Refining a minibinder against an ArsR/SmtB family transcription factor

The target is an ArsR/SmtB family transcription factor from Aeromicrobium wangtongii.

Target sequence: MSNADQQDPPSPPATPAPGEPLDWVGTFGLLSDPTRMKILLAIHDRPDSAVFELAEATALPTNTVTQALRTLHHAGVVSVRREGRYRRWTLAQEAAHQLLHHISDPPAAAHGQ

Starting binder: SELERARKYLRKSFRKIDRRLDNMMKNADDPETYERLKRAKELLKEMFAAALKALEEKEEAEAAQ

In silico complex, binder last:
């Protein structure tokens, strides 16, 4: 009953606080956690995913994914936007995005078809 | 101090990620995946250097107050 009965506190704005520099120490700490890394790789693989899609892709409980996303959002690693009634998540920090790209093995695609 | 603890934490975090990349490289069966992971390690080192520089700048700014 975790998804259907959630209590929605007011969400912070989709953007991080203005003028705040990147917190590298916090960011490295967040990236070093295996559960958060798994979620970030899932976001990299499918940008603009909703929480239930990320929970399915990572085989993690929805509340675990939600808590991780809020922590990553406050740190500026991910951003959230509304698309209709869905909240969709994507990578917001370019350095983390580039690292995750090199870690992730993109699916084979017919290039130059 | 807080900055020294932050430096220790940053170094520990870097080692965790770097060790994970090493394990992935050990398990890579093809040269293209191995080279991609090697570049990820190079990028991680660049990110770590930038993080250390940001901490050093904070230390200098606090010492100047």

All structures and outcomes here are predictions from a structural model, plausible but unverified by experiment.

1. Is p.Phe48Leu tolerated without loss of affinity? No, predicted affinity falls. Phe48, in the binder's second helix, only grazes the target's Phe28, and with leucine the model cannot place the binder reliably. So faint a contact does not explain the loss. The starting design remains the template, the best design so far, on which each round builds.

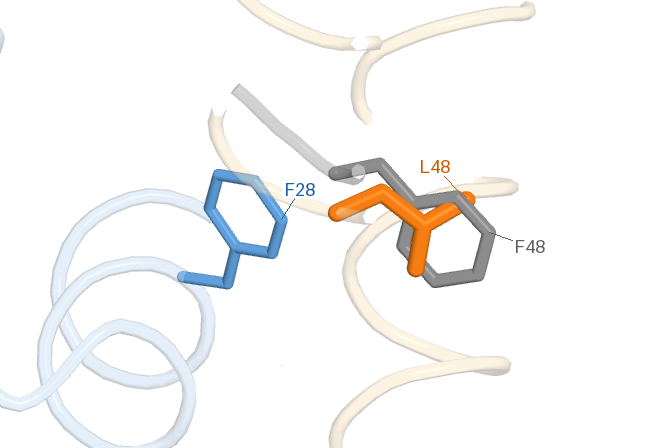
The swap p.Phe48Leu beside target Phe28, with the old side chain gray, the new one orange and target residues blue. The close-ups each come from a single predicted structure, whose polar contacts are dashed; the text counts only contacts that most of the models share.

2. Would p.Ala54Val be a step backward? Yes, predicted binding worsens. Ala54, late in the second helix, brushes the target's Trp24, and the valine variant finds no dependable pose. There may be little room here for a larger side chain, so alanine stays.

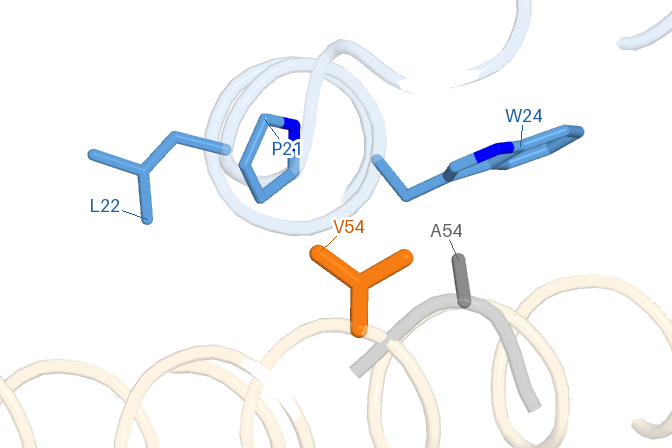
The swap p.Ala54Val near target Pro21, Leu22 and Trp24.

3. Can you say whether p.Phe14Tyr raises binding? It does in the model, and this becomes the template. Either ring, projecting from the first helix, rests against the target's Phe28, while the binder's Ala51 loses its contact with that residue. Tyrosine preserves the aromatic packing and adds a hydroxyl, but no new contact accounts for the gain.

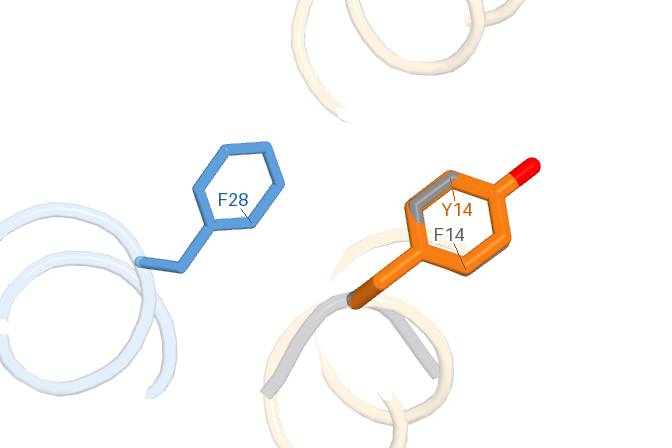
The swap p.Phe14Tyr at target Phe28, with the old binder overlaid on the new pose.

4. Does p.Arg39Met favour binding or disfavour it? The prediction disfavours it. Both side chains reach from the second helix to the target's His102, so the contacts leave the loss unexplained. Arginine's charged tip may suit the surroundings better, and it is kept.

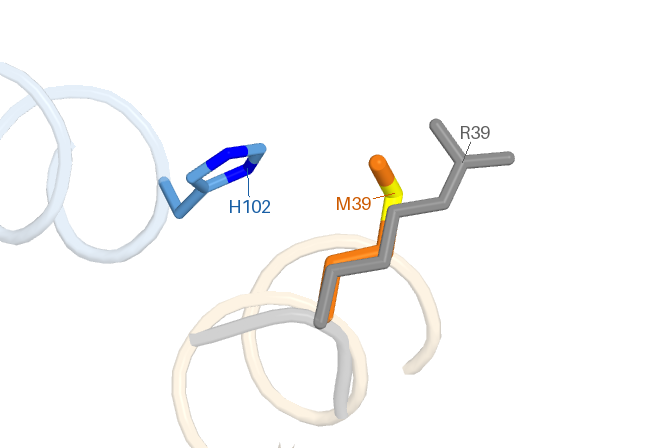
The swap p.Arg39Met beside target His102.

5. Is p.Thr33Ser tolerated? Yes, with predicted affinity about unchanged. Thr33, early in the second helix, has no consistent target contact, whereas serine forms a hydrogen bond to the target's loop residue Asp105. An exposed hydrogen bond competes with water, which may be why it earns nothing. The template keeps threonine.

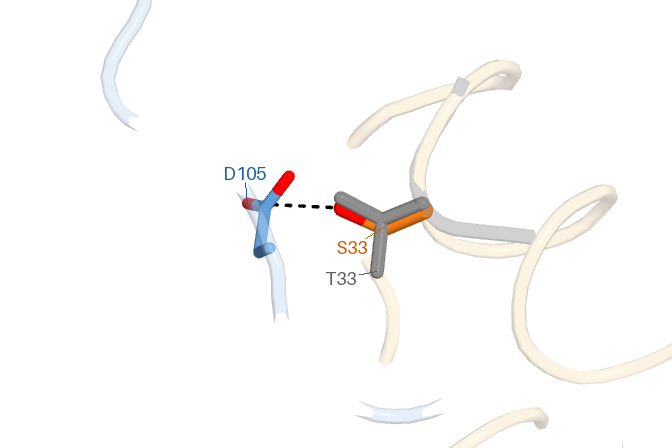
The swap p.Thr33Ser near target Asp105.

6. Would p.Leu21Met set this binder back? Yes, predicted binding worsens sharply. Leu21, in the first helix, lies against the target's Ile103, and with methionine the pose becomes uncertain. Both are hydrophobic, which suggests that leucine's compact, branched shape matters. Leucine stays.

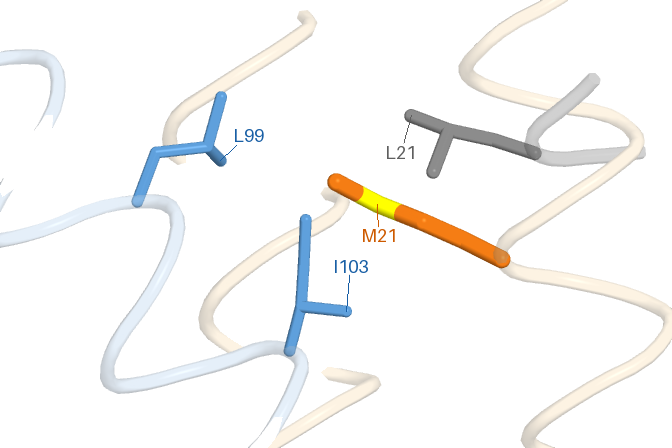
The swap p.Leu21Met near target Leu99 and Ile103.

7. Does p.Leu37Glu raise binding? It doesn't; it lowers predicted binding greatly and is dropped. Leu37, in the second helix, just reaches the target's His102 and Ile103, while the glutamate variant has no reliable placement. A negative charge is probably costly beside hydrophobic Ile103.

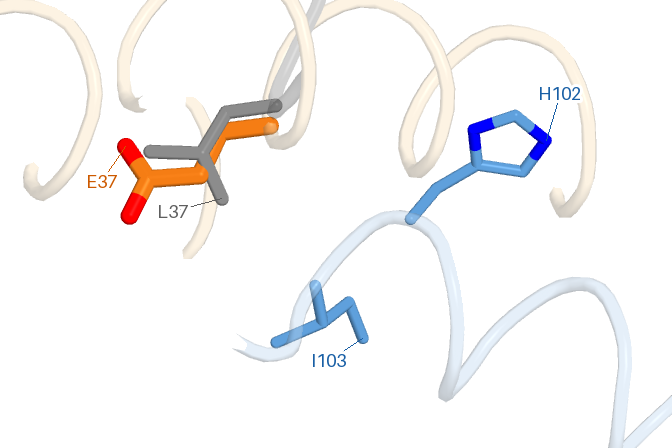
The swap p.Leu37Glu near target His102 and Ile103, with the variant overlaid on the earlier pose.

8. Does p.Leu43Phe favour binding or disfavour it? It favours it in the model and joins the template. From the second helix, leucine contacts the target's Gln98 and Leu99. Phenylalanine keeps both and adds Ala95 and His102, while the binder's Arg36 gains contact with target Ser104. The broad ring seems to cover this helical surface more fully.

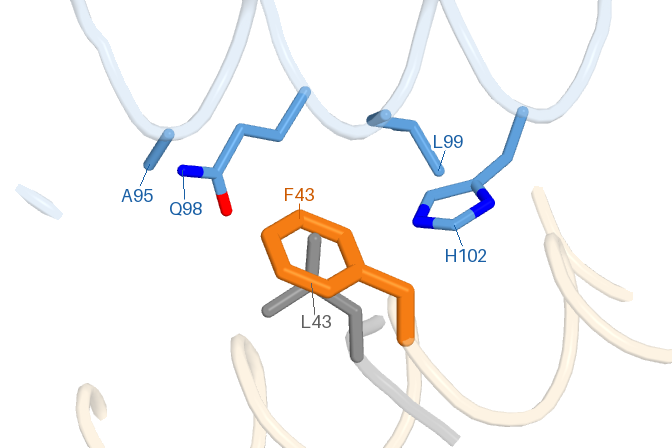
The swap p.Leu43Phe among target Ala95, Gln98, Leu99 and His102.

9. Can the binder take p.Thr33Leu without losing affinity? No, the predicted loss is large, so threonine stays. Each side chain only skims the target's Asp105, but with leucine the binder's Arg36 loses its salt bridge to that aspartate. Since serine was tolerated, a bulky, greasy group may be what disturbs this polar corner.

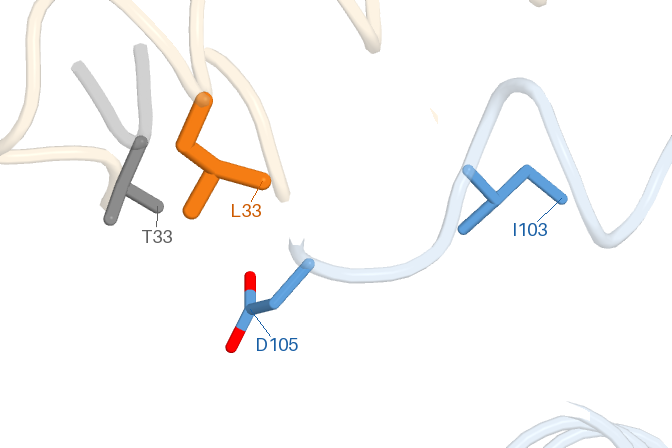
The swap p.Thr33Leu near target Ile103 and Asp105.

10. Would p.Leu44Gln be a step backward? Yes, a long one for predicted binding. Leu44, midway along the second helix, spans the target's Phe28 and Leu99, whereas glutamine holds only Phe28. Burying a polar amide between hydrophobic residues probably adds to the cost. Leucine is retained.

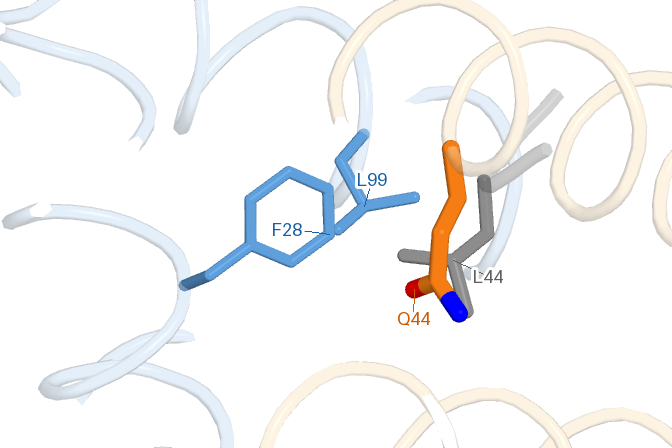
The swap p.Leu44Gln beside target Phe28 and Leu99.

11. Can you say whether p.Arg36Met raises binding? It doesn't; predicted binding drops steeply. Arg36, in the second helix, lies against the target's His102, Ser104, Asp105 and Pro106, hydrogen-bonds to the backbone of Ile103 and Ser104, and forms the Asp105 salt bridge. Methionine can supply neither those hydrogen bonds nor the charge, which likely explains why its variant has no settled pose. Arginine stays.

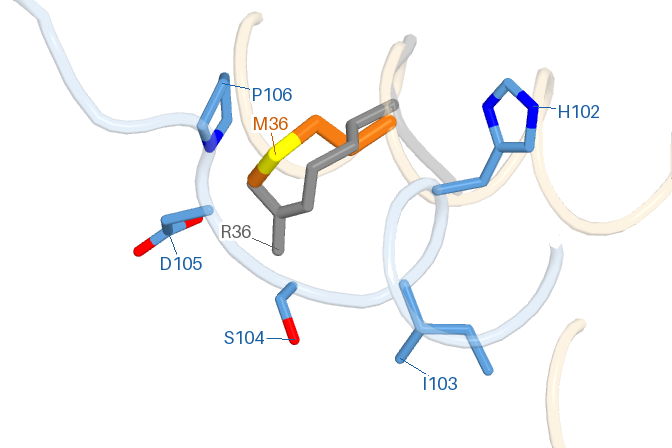
The swap p.Arg36Met along target His102 to Pro106, with the variant overlaid on the earlier pose.

12. Does p.Ala51Gly favour binding or disfavour it? The model favours it, giving a new template. Ala51, in the second helix, sits against the target's Trp24. Glycine hardly meets that ring, but the binder's Ala50 now packs against it. Although glycine usually destabilises helices, removing the methyl group may let tryptophan settle differently along this one.

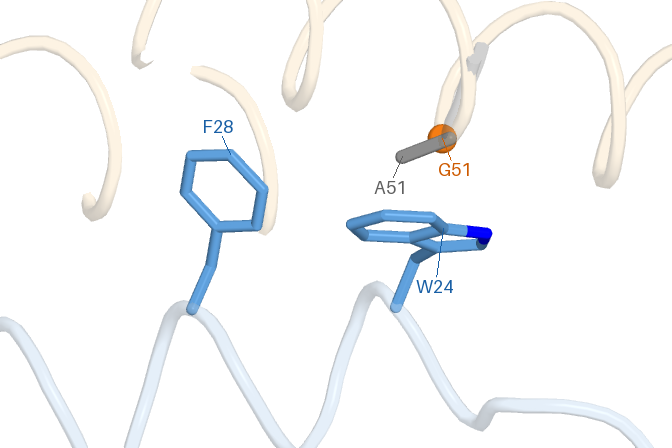
The swap p.Ala51Gly near target Trp24 and Phe28.

13. Is p.Ala54Leu tolerated? No, much predicted affinity is lost, and alanine is kept. Where alanine brushes the target's Trp24, leucine presses on both Trp24 and Pro21. More contact need not mean a better fit: together with the valine result, this suggests that bulk here interferes with how the binder sits.

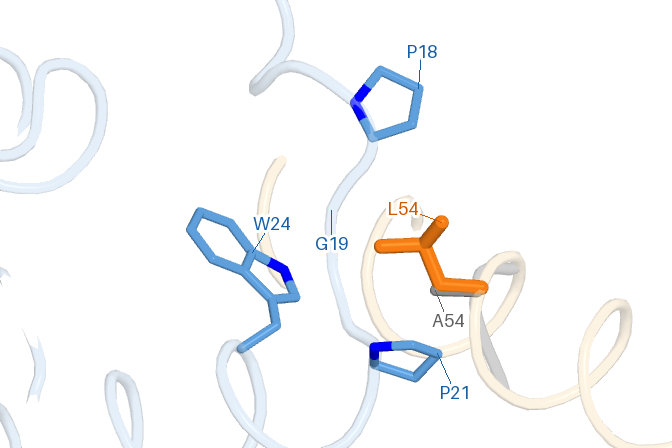
The swap p.Ala54Leu near target Pro18, Gly19, Pro21 and Trp24, with the old binder overlaid on the new pose.

14. Would p.Arg36Lys/p.Arg39Asp be a step backward? Yes, predicted binding worsens, and neither swap is kept. Lys36 only grazes the target's His102 and Ser104, losing arginine's backbone hydrogen bonds and salt bridge. Position 39 skims target His102 before and after, and the binder's Ile17 gains contact with target Phe28. Positive charge alone may not replace arginine's hydrogen-bonding head, but the two swaps' effects cannot be separated.

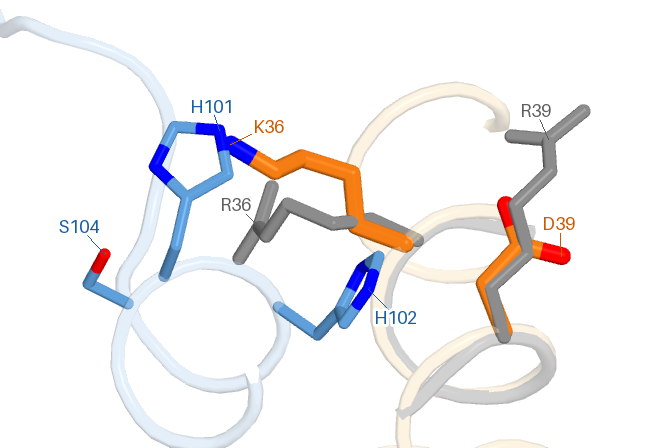
The swaps p.Arg36Lys/p.Arg39Asp near target His101, His102 and Ser104, with the old binder overlaid on the new pose.

15. Does p.Leu10Ile raise binding? It doesn't; the model lowers it. Leu10, in the first helix, contacts the target's Val25 and Phe28, while isoleucine trades Val25 for Trp24. The two side chains are the same size, so branching nearer the backbone probably fits this patch less well. Leucine stays.

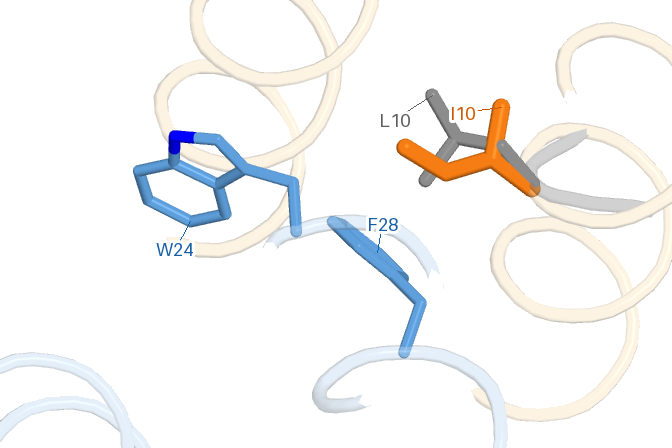
The swap p.Leu10Ile beside target Trp24 and Phe28, with the old binder overlaid on the new pose.

16. Does p.Leu37Tyr favour binding or disfavour it? Neither, the prediction suggests. Tyrosine packs against the target's Ile103, which leucine only brushes, yet the fuller contact brings no clear benefit. This position seems to accept a large ring far more readily than glutamate's charge. The template keeps leucine.

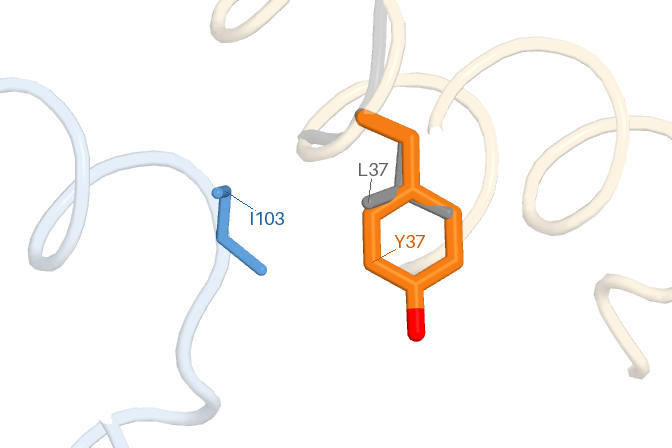
The swap p.Leu37Tyr beside target Ile103.

17. Is p.Arg20Phe/p.Phe48Leu tolerated without loss of affinity? Yes, predicted affinity even improves, and both swaps enter the template. Arg20, in the first helix, hydrogen-bonds to the backbone of the target's Ser32 and contacts Pro34. Phenylalanine gives up that bond but covers Pro34, Met37 and Leu41, a hydrophobic patch suited to a ring. Position 48 rests on target Phe28 either way, while the binder's Ile17 and Leu37 gain packing on target Phe28 and Ile103, respectively. This round alone cannot divide the credit.

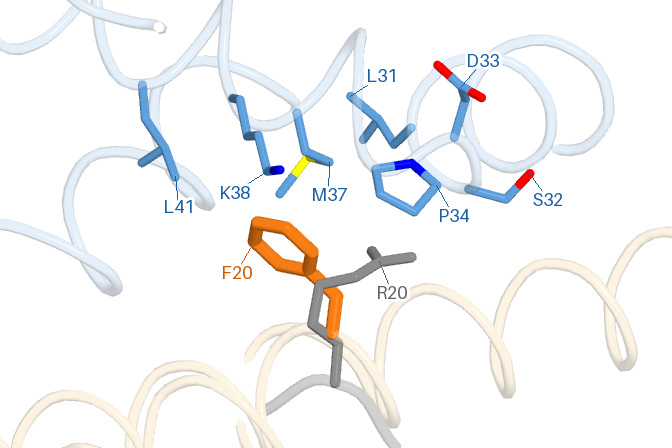
The swap p.Arg20Phe near target Leu31 to Pro34, Met37, Lys38 and Leu41.

18. Would p.Leu48Phe be a step backward? No, in the model it is more like standing still, so leucine remains. Both side chains lie against the target's Phe28. Because undoing this half of the pair changes little, Phe20 is the likely source of the previous gain. Leu48 hurt in the first round, so its effect appears to depend on the rest of the binder.

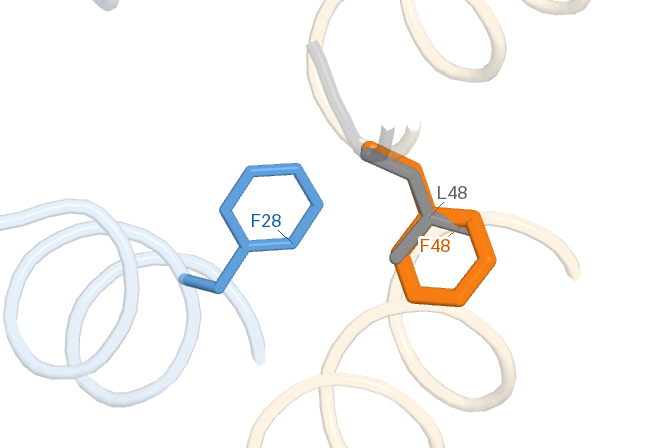
The swap p.Leu48Phe beside target Phe28.

The best design overall comes from round 17 and carries p.Phe14Tyr/p.Arg20Phe/p.Leu43Phe/p.Phe48Leu/p.Ala51Gly. It is predicted to bind far better than the starting design, with a confidently modelled interface.

Final binder: SELERARKYLRKSYRKIDRFLDNMMKNADDPETYERLKRAKEFLKEMLAAGLKALEEKEEAEAAQ

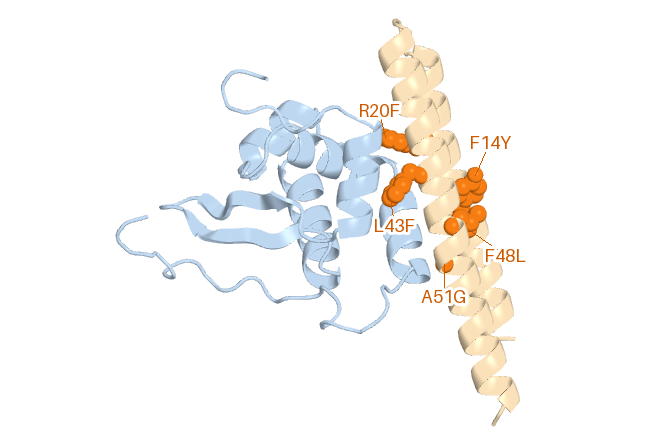
The final complex, with the target pale blue, the binder pale orange and the side chains that differ from the start as orange spheres.

The predictions favour broad hydrophobic coverage of this target's helices. Target Phe28 is the hub, met by the binder's Leu10, Ser13, Tyr14, Ile17, Leu44, Met47 and Leu48. Aromatic rings do well at binder position 20, over target Pro34, Met37 and Leu41, and at 43, over target Gln98, Leu99 and His102. Leucine is preferred to the alternatives tried at 10, 21 and 44, while 48 takes leucine or phenylalanine once the other swaps are present.

At the polar edge, the predictions favour arginine at binder position 36, which in the final model keeps its hydrogen bond to the backbone of target Ile103, though not the salt bridge. They also favour arginine at 39 and a small polar residue at 33. Near target Trp24 they favour small side chains: glycine at binder position 51 and alanine at 54. The changes they argue against are bulk at 33 or 54, a negative charge at 37, a polar group at 44 and giving up Arg36.